Biochemist: What surface of the target does this binder cover?

Structural biologist: A helical face of a DUF86 domain-containing protein from Candidatus Hakubella thermalkaliphila, rich in lysine and arginine, with some exposed leucines. The binder is a nanobody. All structures and binding outcomes here are predictions from modeled complexes, not measurements.

Biochemist: The target sequence is: MAIDSQVVKARLRRLEKCLKKLTALAATKYEDFAADENLQDRAERNFQIAIECCLDIGTHIIAALNLGDILAYADVFRILGEKEILPRDFAEKIEKMAGFRNVLVHDYLEIDTKKVHHYLQQVDDFRKFAGHVLDFLEKRGEI

The starting nanobody is: QVQLQESGGGLVQAGGSLRLSCAASGNIFRSFGMGWYRQAPGKEREFVAAIDYDDDTEYADSVKGRFTISRDNAKNTVYLQMNSLKPEDTAVYYCASILGIYWGQGTQVTVSS

The two are predicted to dock like this:
């Protein structure tokens, strides 16, 4: 089975839209962020979608190359790390960020504005993810 | 491979205007969006503006209303129109993909008071 570069590009374009917004939001002082529910909502939604883009890309690669079984979201990044598509320490870091996405979706009563603002300061991790994926695909001649 | 080349930097008086250009080569320009960052001496690199694949834009608060990002797909070029320049806009300006994978070498902008 082969990787479909159009699937990856479409997810990267969606991630790009999220990163544009998250980068602008990350410049907001915590006090202003904490006082404005519109900024909080925008950050939460775009962070959730950005993580979903990374998961969709990873899932596509794992399935196309038959790299393992996915039973939970955390498996995606773990497998990418084990297969050295991502550095192992980075895979562990972004796996924790994906765990926070579960709070945003399933445990919204426990959403902590400080944690959201903290993860806004980590948006370069999405850029690192995109970089590792594109490097991997370029080495394979897939993109 | 993508190569990014900034141009249009220089010395300008406060209140003046300058237009930066970023010429892109390779296949990626039409697939993804681009942005501008800047770094003043002794400071961290900061976001200035971005234009995504769909031509939607974002700006840093410090430049809103003064700077405009645009692109010309026929020329594979992204522009930053900088109006009402202030001494604090003095920096090296870098063109980059929004995904952060490709970066230019930078062009100096100096705004004298």
């Amino acid at each position: 089975m082969a990787i479909d570069s159009q699937v990856v590009k479409a997810r990267l374009r969606r991630l790009e839209k999220c990163l544009k917004k998250l980068t602008a939001l990350a410049a907001t002082k915590y006090e202003d962020f904490a006082a404005d529910e519109n900024l909080q909502d925008r950050a939460e939604r775009n962070f959730q979608i950005a993580i979903e883009c990374c998961l969709d890309i990873g899932t596509h690669i794992i399935a196309a190359l038959n790299l393992g079984d996915i039973l939970a979201y955390a498996d995606v990044f773990r497998i990418l790390g084990e297969k050295e598509i991502l550095p192992r320490d980075f895979a562990e870091k972004i796996e924790k960020m994906a765990g926070f996405r579960n709070v945003l979706v399933h445990d919204y009563l426990e959403i902590d504005t400080k944690k959201v603002h903290h993860y806004l300061q980590q948006v370069d991790d999405f850029r690192k993810f995109a970089g590792h994926v594109l490097d991997f695909l370029e080495k394979r001649g897939e993109i | 491979q993508v190569q990014l080349q900034e141009s249009g930097g220089g010395l300008v008086q406060a209140g003046g205007s300058l237009r930066l250009s970023c010429a892109a080569s390779g296949n990626i320009f039409r697939s993804f969006g681009m942005g501008w960052y800047r770094q003043a001496p002794g400071k961290e690199r900061e976001f200035v503006a971005a234009i995504d694949y769909d031509d939607d834009t974002e700006y840093a608060d410090s430049v809103k209303g003064r700077f405009t990002i645009s692109r010309d797909n026929a020329k594979n070029t992204v522009y930053l129109q900088m109006n009402s320049l202030k001494p604090e806009d003095t920096a090296v300006y870098y063109c980059a993909s929004i995904l952060g994978i490709y970066w230019g070498q930078g062009t100096q902008v100096t705004v004298s008071s």

How do they meet?

Structural biologist: I number each chain sequentially, without an antibody scheme. CDR1 lies against the target's Lys9 to Glu16, CDR2 reaches its Lys17, Lys20 and Arg42, and CDR3 touches both the Glu16 helix and the stretch from Arg127 to Leu134.

Biochemist: Is the mutant with S31R and Y53W a stronger binder?

Structural biologist: No, it's predicted to be weaker. In CDR1, Ser31 makes a backbone hydrogen bond to the target's Arg13, which Arg31 only grazes, perhaps through charge repulsion. In CDR2, Trp53 keeps the tyrosine's backbone bond to the target's Glu16 and packs more widely. Either mutation could be responsible.

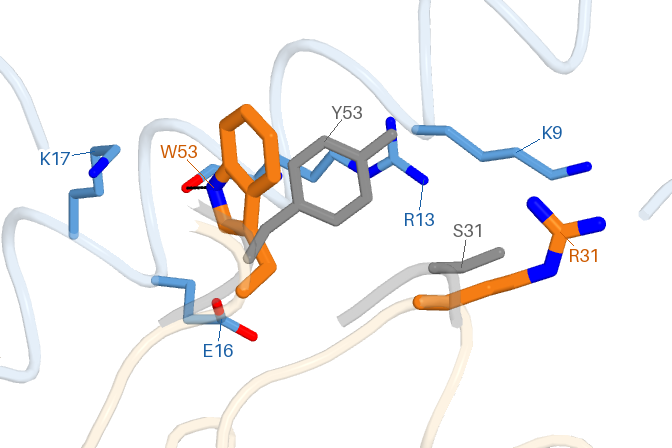
S31R and Y53W near the target's Lys9, Arg13, Glu16 and Lys17, with old side chains gray, new ones orange and target residues blue. Each close-up shows one of several predicted models, with close polar atoms joined by dashes; the text counts only contacts that most of the models share.

Biochemist: True or false: E58Q changes binding very little.

Structural biologist: False; predicted binding deteriorates sharply. Glu58 in CDR2 forms a salt bridge with the target's Arg42. Glutamine still rests on the target's Lys20 but loses the bridge, and the binder's Phe47 and Ala50 lose their packing too. With the shape so similar, the charge seems to be what matters.

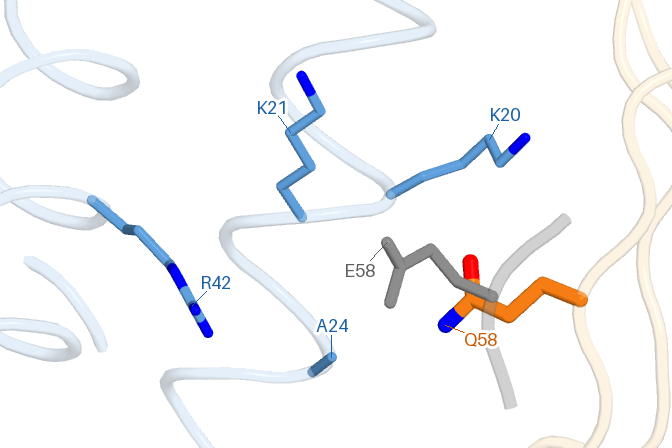
E58Q beside the target's Lys20, Lys21, Ala24 and Arg42.

Biochemist: Is binding preserved with D56E?

Structural biologist: No, it's predicted to be reduced. Asp56 in CDR2 pairs with the target's Lys17, while Glu56 finds no steady partner. The extra methylene probably misplaces the charge, and a new contact between the binder's Ile28 and the target's Ile143 doesn't compensate.

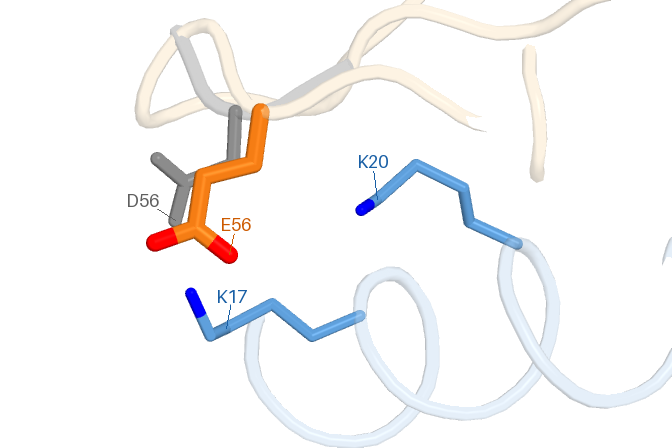
D56E near the target's Lys17 and Lys20.

Biochemist: Can I order L99R with I101R without worrying about losing binding?

Structural biologist: No, predicted binding plummets. In CDR3, Leu99 nestles against the target's Leu12, Leu15, Glu16 and Ala130, and Ile101 against its Ala130, Gly131 and Leu134. The mutant has no reliable placement, so its contacts are unknown, but arginines plausibly suit this largely nonpolar patch poorly.

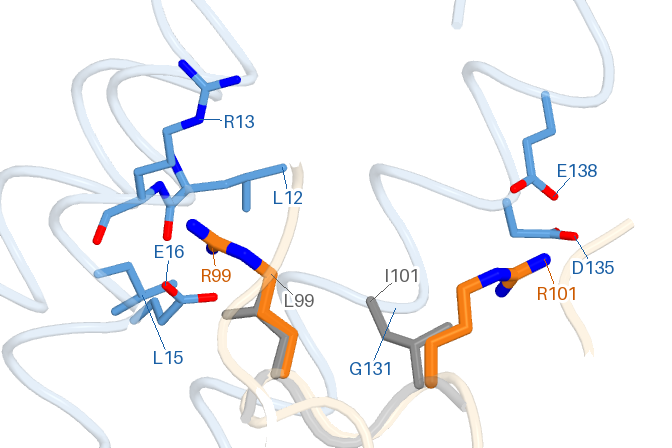
L99R and I101R laid onto the earlier pose, near the target's Leu12, Leu15, Glu16 and Gly131.

Biochemist: Is binding lost with F32L plus Y53F?

Structural biologist: Yes, it's predicted to decline steeply, with no dependable arrangement of the complex. Phe32 in CDR1 normally covers the target's Lys9, Leu12 and Arg13, and Tyr53 also leans on that arginine. The mutations remove a ring and a hydroxyl, respectively, and I can't separate their effects.

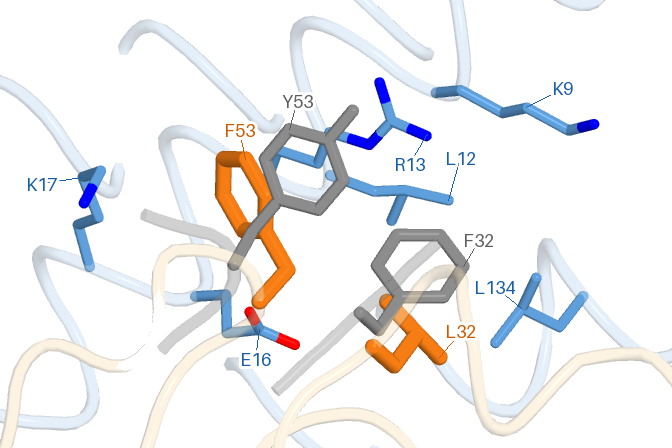
F32L and Y53F with the target's Lys9, Leu12, Arg13 and Glu16.

Biochemist: Does E58R with L99T make a stronger binder?

Structural biologist: No, a much weaker one in the prediction, and its position on the target is uncertain. The binder's Arg58 would put a positive charge where glutamate pairs with the target's Arg42, while Thr99 offers less nonpolar surface than leucine. Both could hurt.

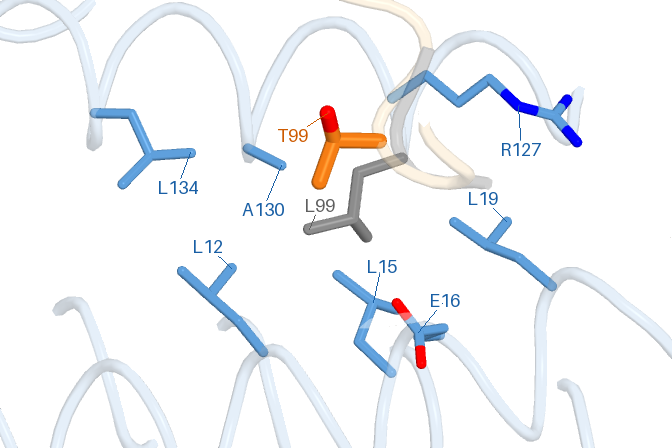
L99T laid onto the earlier pose, near the target's Leu12, Leu15, Glu16 and Ala130.

Biochemist: True or false: G33K with Y53D makes little difference.

Structural biologist: False; computed binding deteriorates badly, and no convincing pose emerges. Gly33 in CDR1 sits close enough for its backbone to bond with the target's Glu16, so lysine may not fit. The binder's Asp53 also gives up the ring that lies on the target's Arg13.

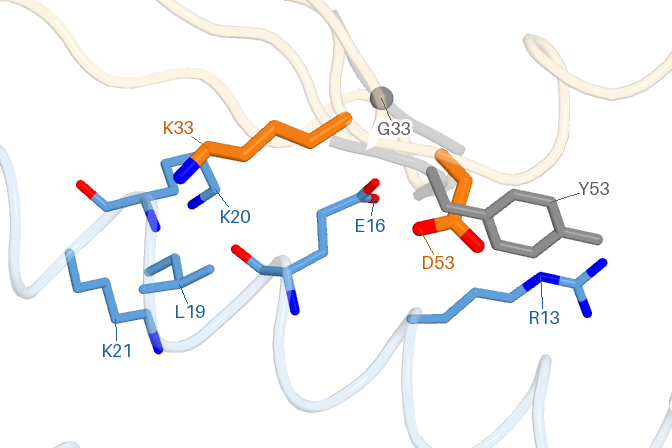
G33K and Y53D laid onto the earlier pose, near the target's Arg13, Glu16 and Lys20.

Biochemist: Is binding preserved with S31E?

Structural biologist: Preserved and improved, by prediction. The binder's Glu31 keeps serine's backbone bond to the target's Arg13 and adds packing and a salt bridge with its Lys9. Some packing by the binder's Phe32 and Ile101 goes, while Ile98 reaches the target's Lys20. An acid seems to suit this basic edge, and this mutant becomes the working design.

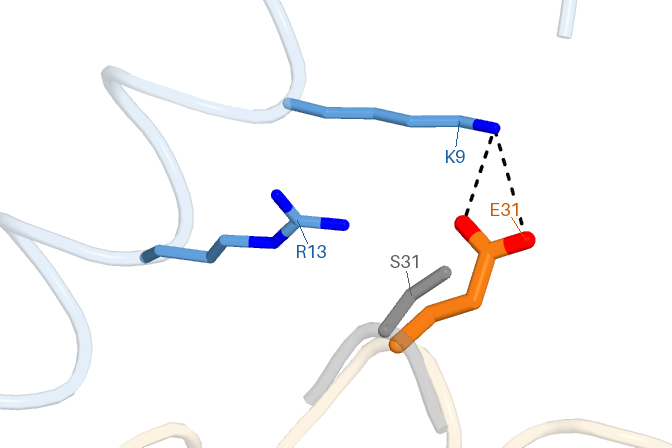
S31E beside the target's Lys9 and Arg13.

Biochemist: Could I add F32Y and D55S without losing binding?

Structural biologist: Yes, predicted binding improves, and both join the working design. The contacts don't explain why. The binder's Phe32 packs against the target's Leu12, whereas Tyr32 merely brushes its Glu16 and Leu134. Neither aspartate nor serine at CDR2 position 55 touches the target steadily.

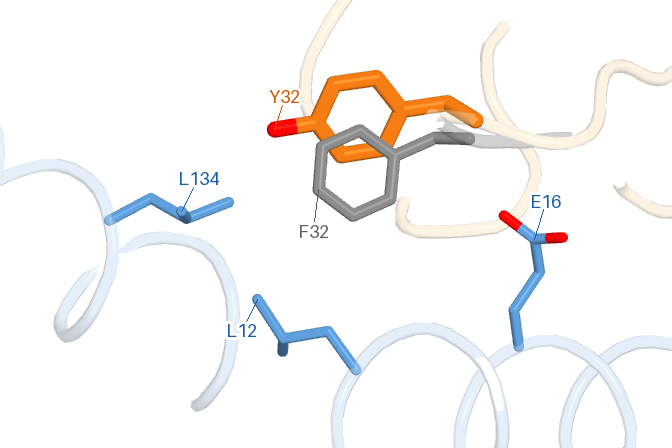
F32Y near the target's Leu12, Glu16 and Leu134.

Biochemist: Is binding lost with E58I?

Structural biologist: Yes, the predicted decline is large. The binder's Glu58 now lies along the target's Lys20 and Lys21 while bridging to its Arg42. Isoleucine packs against the target's Lys20 and Ala24 but cannot form a salt bridge. As with glutamine, packing apparently can't replace the charge.

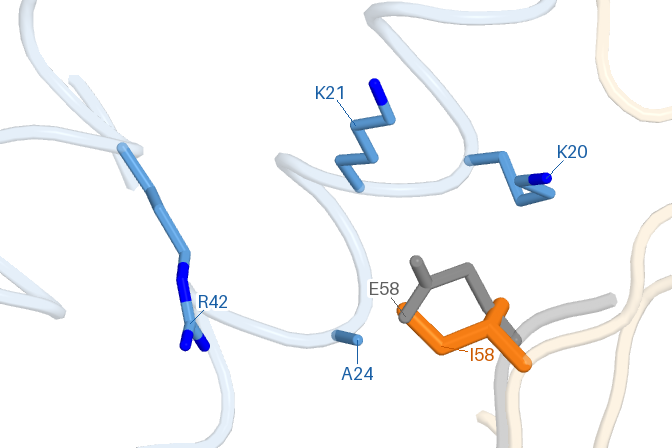
E58I beside the target's Lys20, Lys21, Ala24 and Arg42.

Biochemist: Is the mutant with M34F and I101L a stronger binder?

Structural biologist: Yes, it's predicted to be stronger, so both are carried forward. CDR1 position 34 has no steady target contact before or after, and Leu101 meets the target's Leu134 just as isoleucine does. The binder even loses Glu31's salt bridge and Leu99's contact with the target's Leu12, so the contacts leave this gain unexplained.

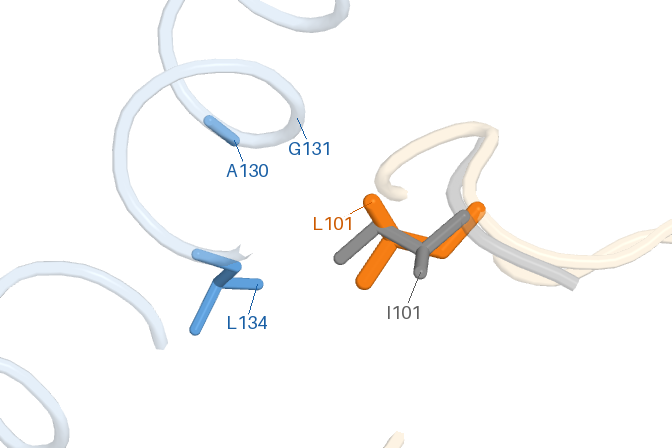
I101L near the target's Ala130, Gly131 and Leu134.

Biochemist: True or false: D52R with D56E leaves binding much as it is.

Structural biologist: False; predicted binding deteriorates severely, and the complex can't be modeled with confidence. Asp52 in CDR2 forms salt bridges with the target's Lys17 and Lys20, and Asp56 shares Lys17. Arginine would likely repel those lysines, though D56E is already unfavorable alone.

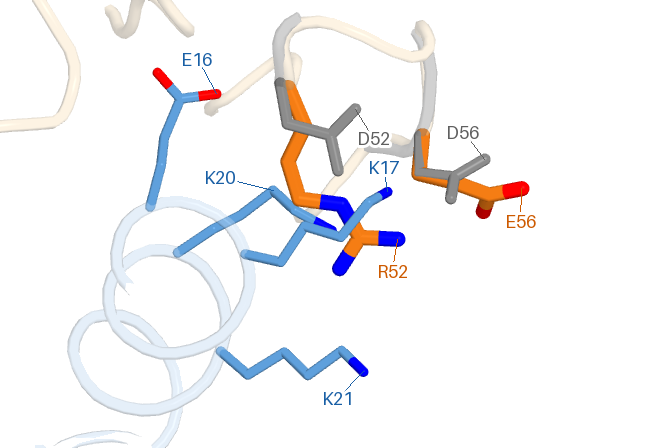
D52R and D56E laid onto the earlier pose, near the target's Lys17, Lys20 and Lys21.

Biochemist: Is binding preserved with Y59L and L99R?

Structural biologist: No, it's reduced in the prediction. Leu59 in CDR2 loses tyrosine's faint touch on the target's Ala24. The binder's Arg99 gains a salt bridge to the target's Glu16 and reaches its Leu12, but leaves its Leu15, while the binder's Leu101 and Asp52 lose packing. A new salt bridge evidently doesn't guarantee a net gain.

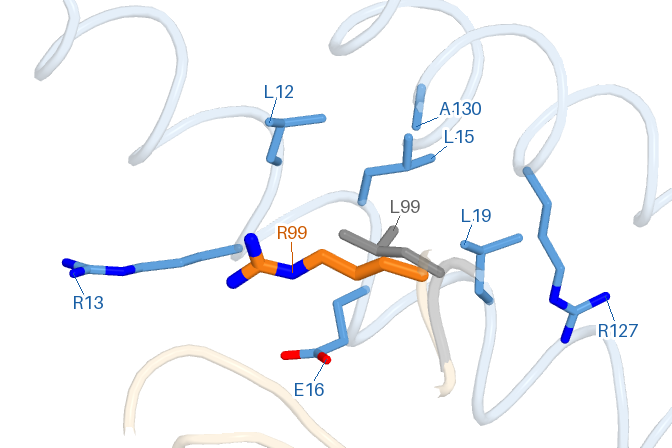
L99R among the target's Leu12, Leu15, Glu16 and Ala130.

Biochemist: Can I order A50D with D56P and expect to keep binding?

Structural biologist: No, binding is expected to drop greatly, and there's no trustworthy pose. Ala50 in CDR2 sits against the target's Lys20, where aspartate might be crowded despite its complementary charge. The binder's Pro56 removes an acid that pairs with the target's Lys17 and may distort the loop.

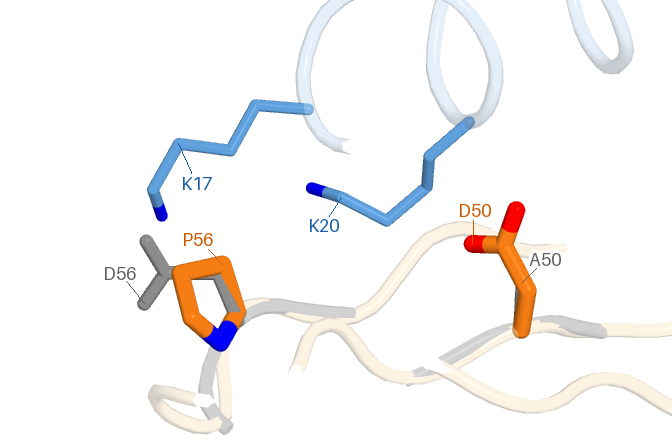
A50D and D56P laid onto the earlier pose, near the target's Lys17 and Lys20.

Biochemist: Is binding lost with Y53H and L99D?

Structural biologist: Yes, predicted binding falls a long way. The binder's His53 keeps tyrosine's contacts and adds a hydrogen bond to the target's Glu16. Asp99, however, abandons leucine's packing on the target's Leu15 and Glu16, and Leu101 comes away from the target's Leu134. I suspect the aspartate, an acid near an acid, but it isn't tested alone.

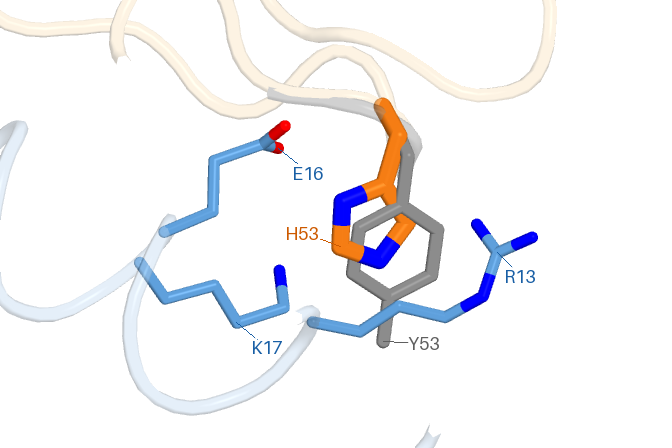
Y53H beside the target's Arg13, Glu16 and Lys17.

Biochemist: Does Y32L with L99I give a stronger binder?

Structural biologist: No, a weaker one is predicted. The binder's Leu32 only skims the target's Glu16, as tyrosine does. Ile99 stays on that glutamate but trades the target's Leu15 for its Leu12 and Ala130, and the binder's Leu101 shifts from the target's Leu134 to its Lys128. Despite new backbone hydrogen bonds elsewhere, CDR3 may be seated less well.

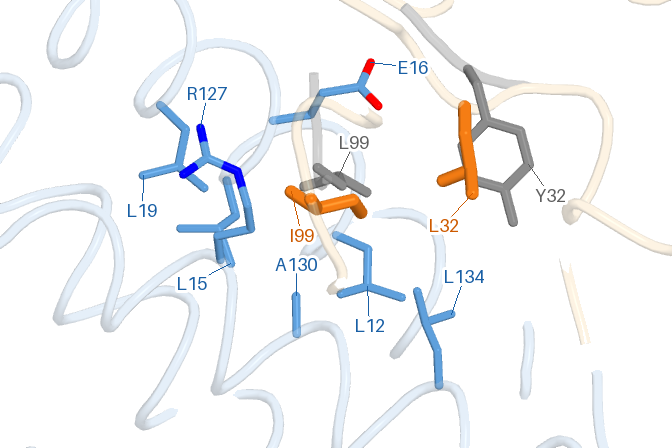
Y32L and L99I near the target's Leu12, Leu15, Glu16, Ala130 and Leu134.

Biochemist: Which design comes out best?

Structural biologist: The working design, carrying S31E, F32Y, M34F, D55S and I101L. It's predicted to bind far better than the start, with a confidently modeled interface.

Its sequence is: QVQLQESGGGLVQAGGSLRLSCAASGNIFREYGFGWYRQAPGKEREFVAAIDYDSDTEYADSVKGRFTISRDNAKNTVYLQMNSLKPEDTAVYYCASILGLYWGQGTQVTVSS

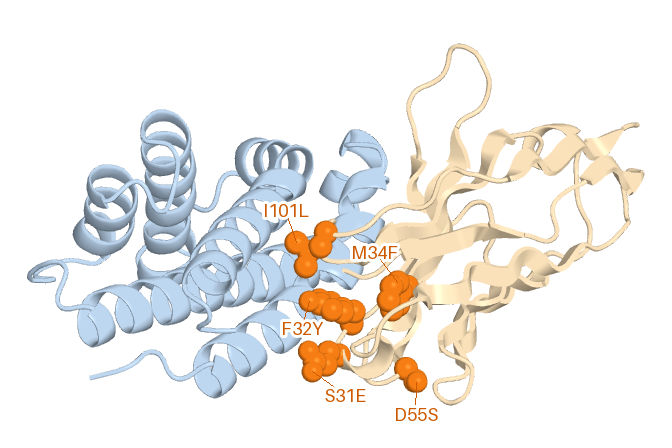
The final complex, with the target pale blue, the binder pale orange and side chains that differ from the start as orange spheres.

Biochemist: So what does this target want from a binder?

Structural biologist: The predictions favor precisely placed acids in CDR2: Glu58 for the target's Arg42, Asp52 for its Lys17 and Lys20, and Asp54 and Asp56 for its Lys17. Glutamate also helps at binder position 31, although its salt bridge doesn't persist.

They also favor leucines in CDR3, with Leu99 on the target's Leu15 and Glu16 and Leu101 on its Leu134. The binder's Gly33 and Tyr53 hold the target's Glu16 through backbone bonds, Tyr37 and Ile98 bond to its Arg127, and Phe47 covers its Thr23 and Ala24.

They argue against removing the binder's charge at 58 or lengthening Asp56. More tentatively, since those mutations come in pairs, avoid positive charges facing the basic surface, charges at 99 or 101, larger residues at 33 or 50, and losing the ring at 32.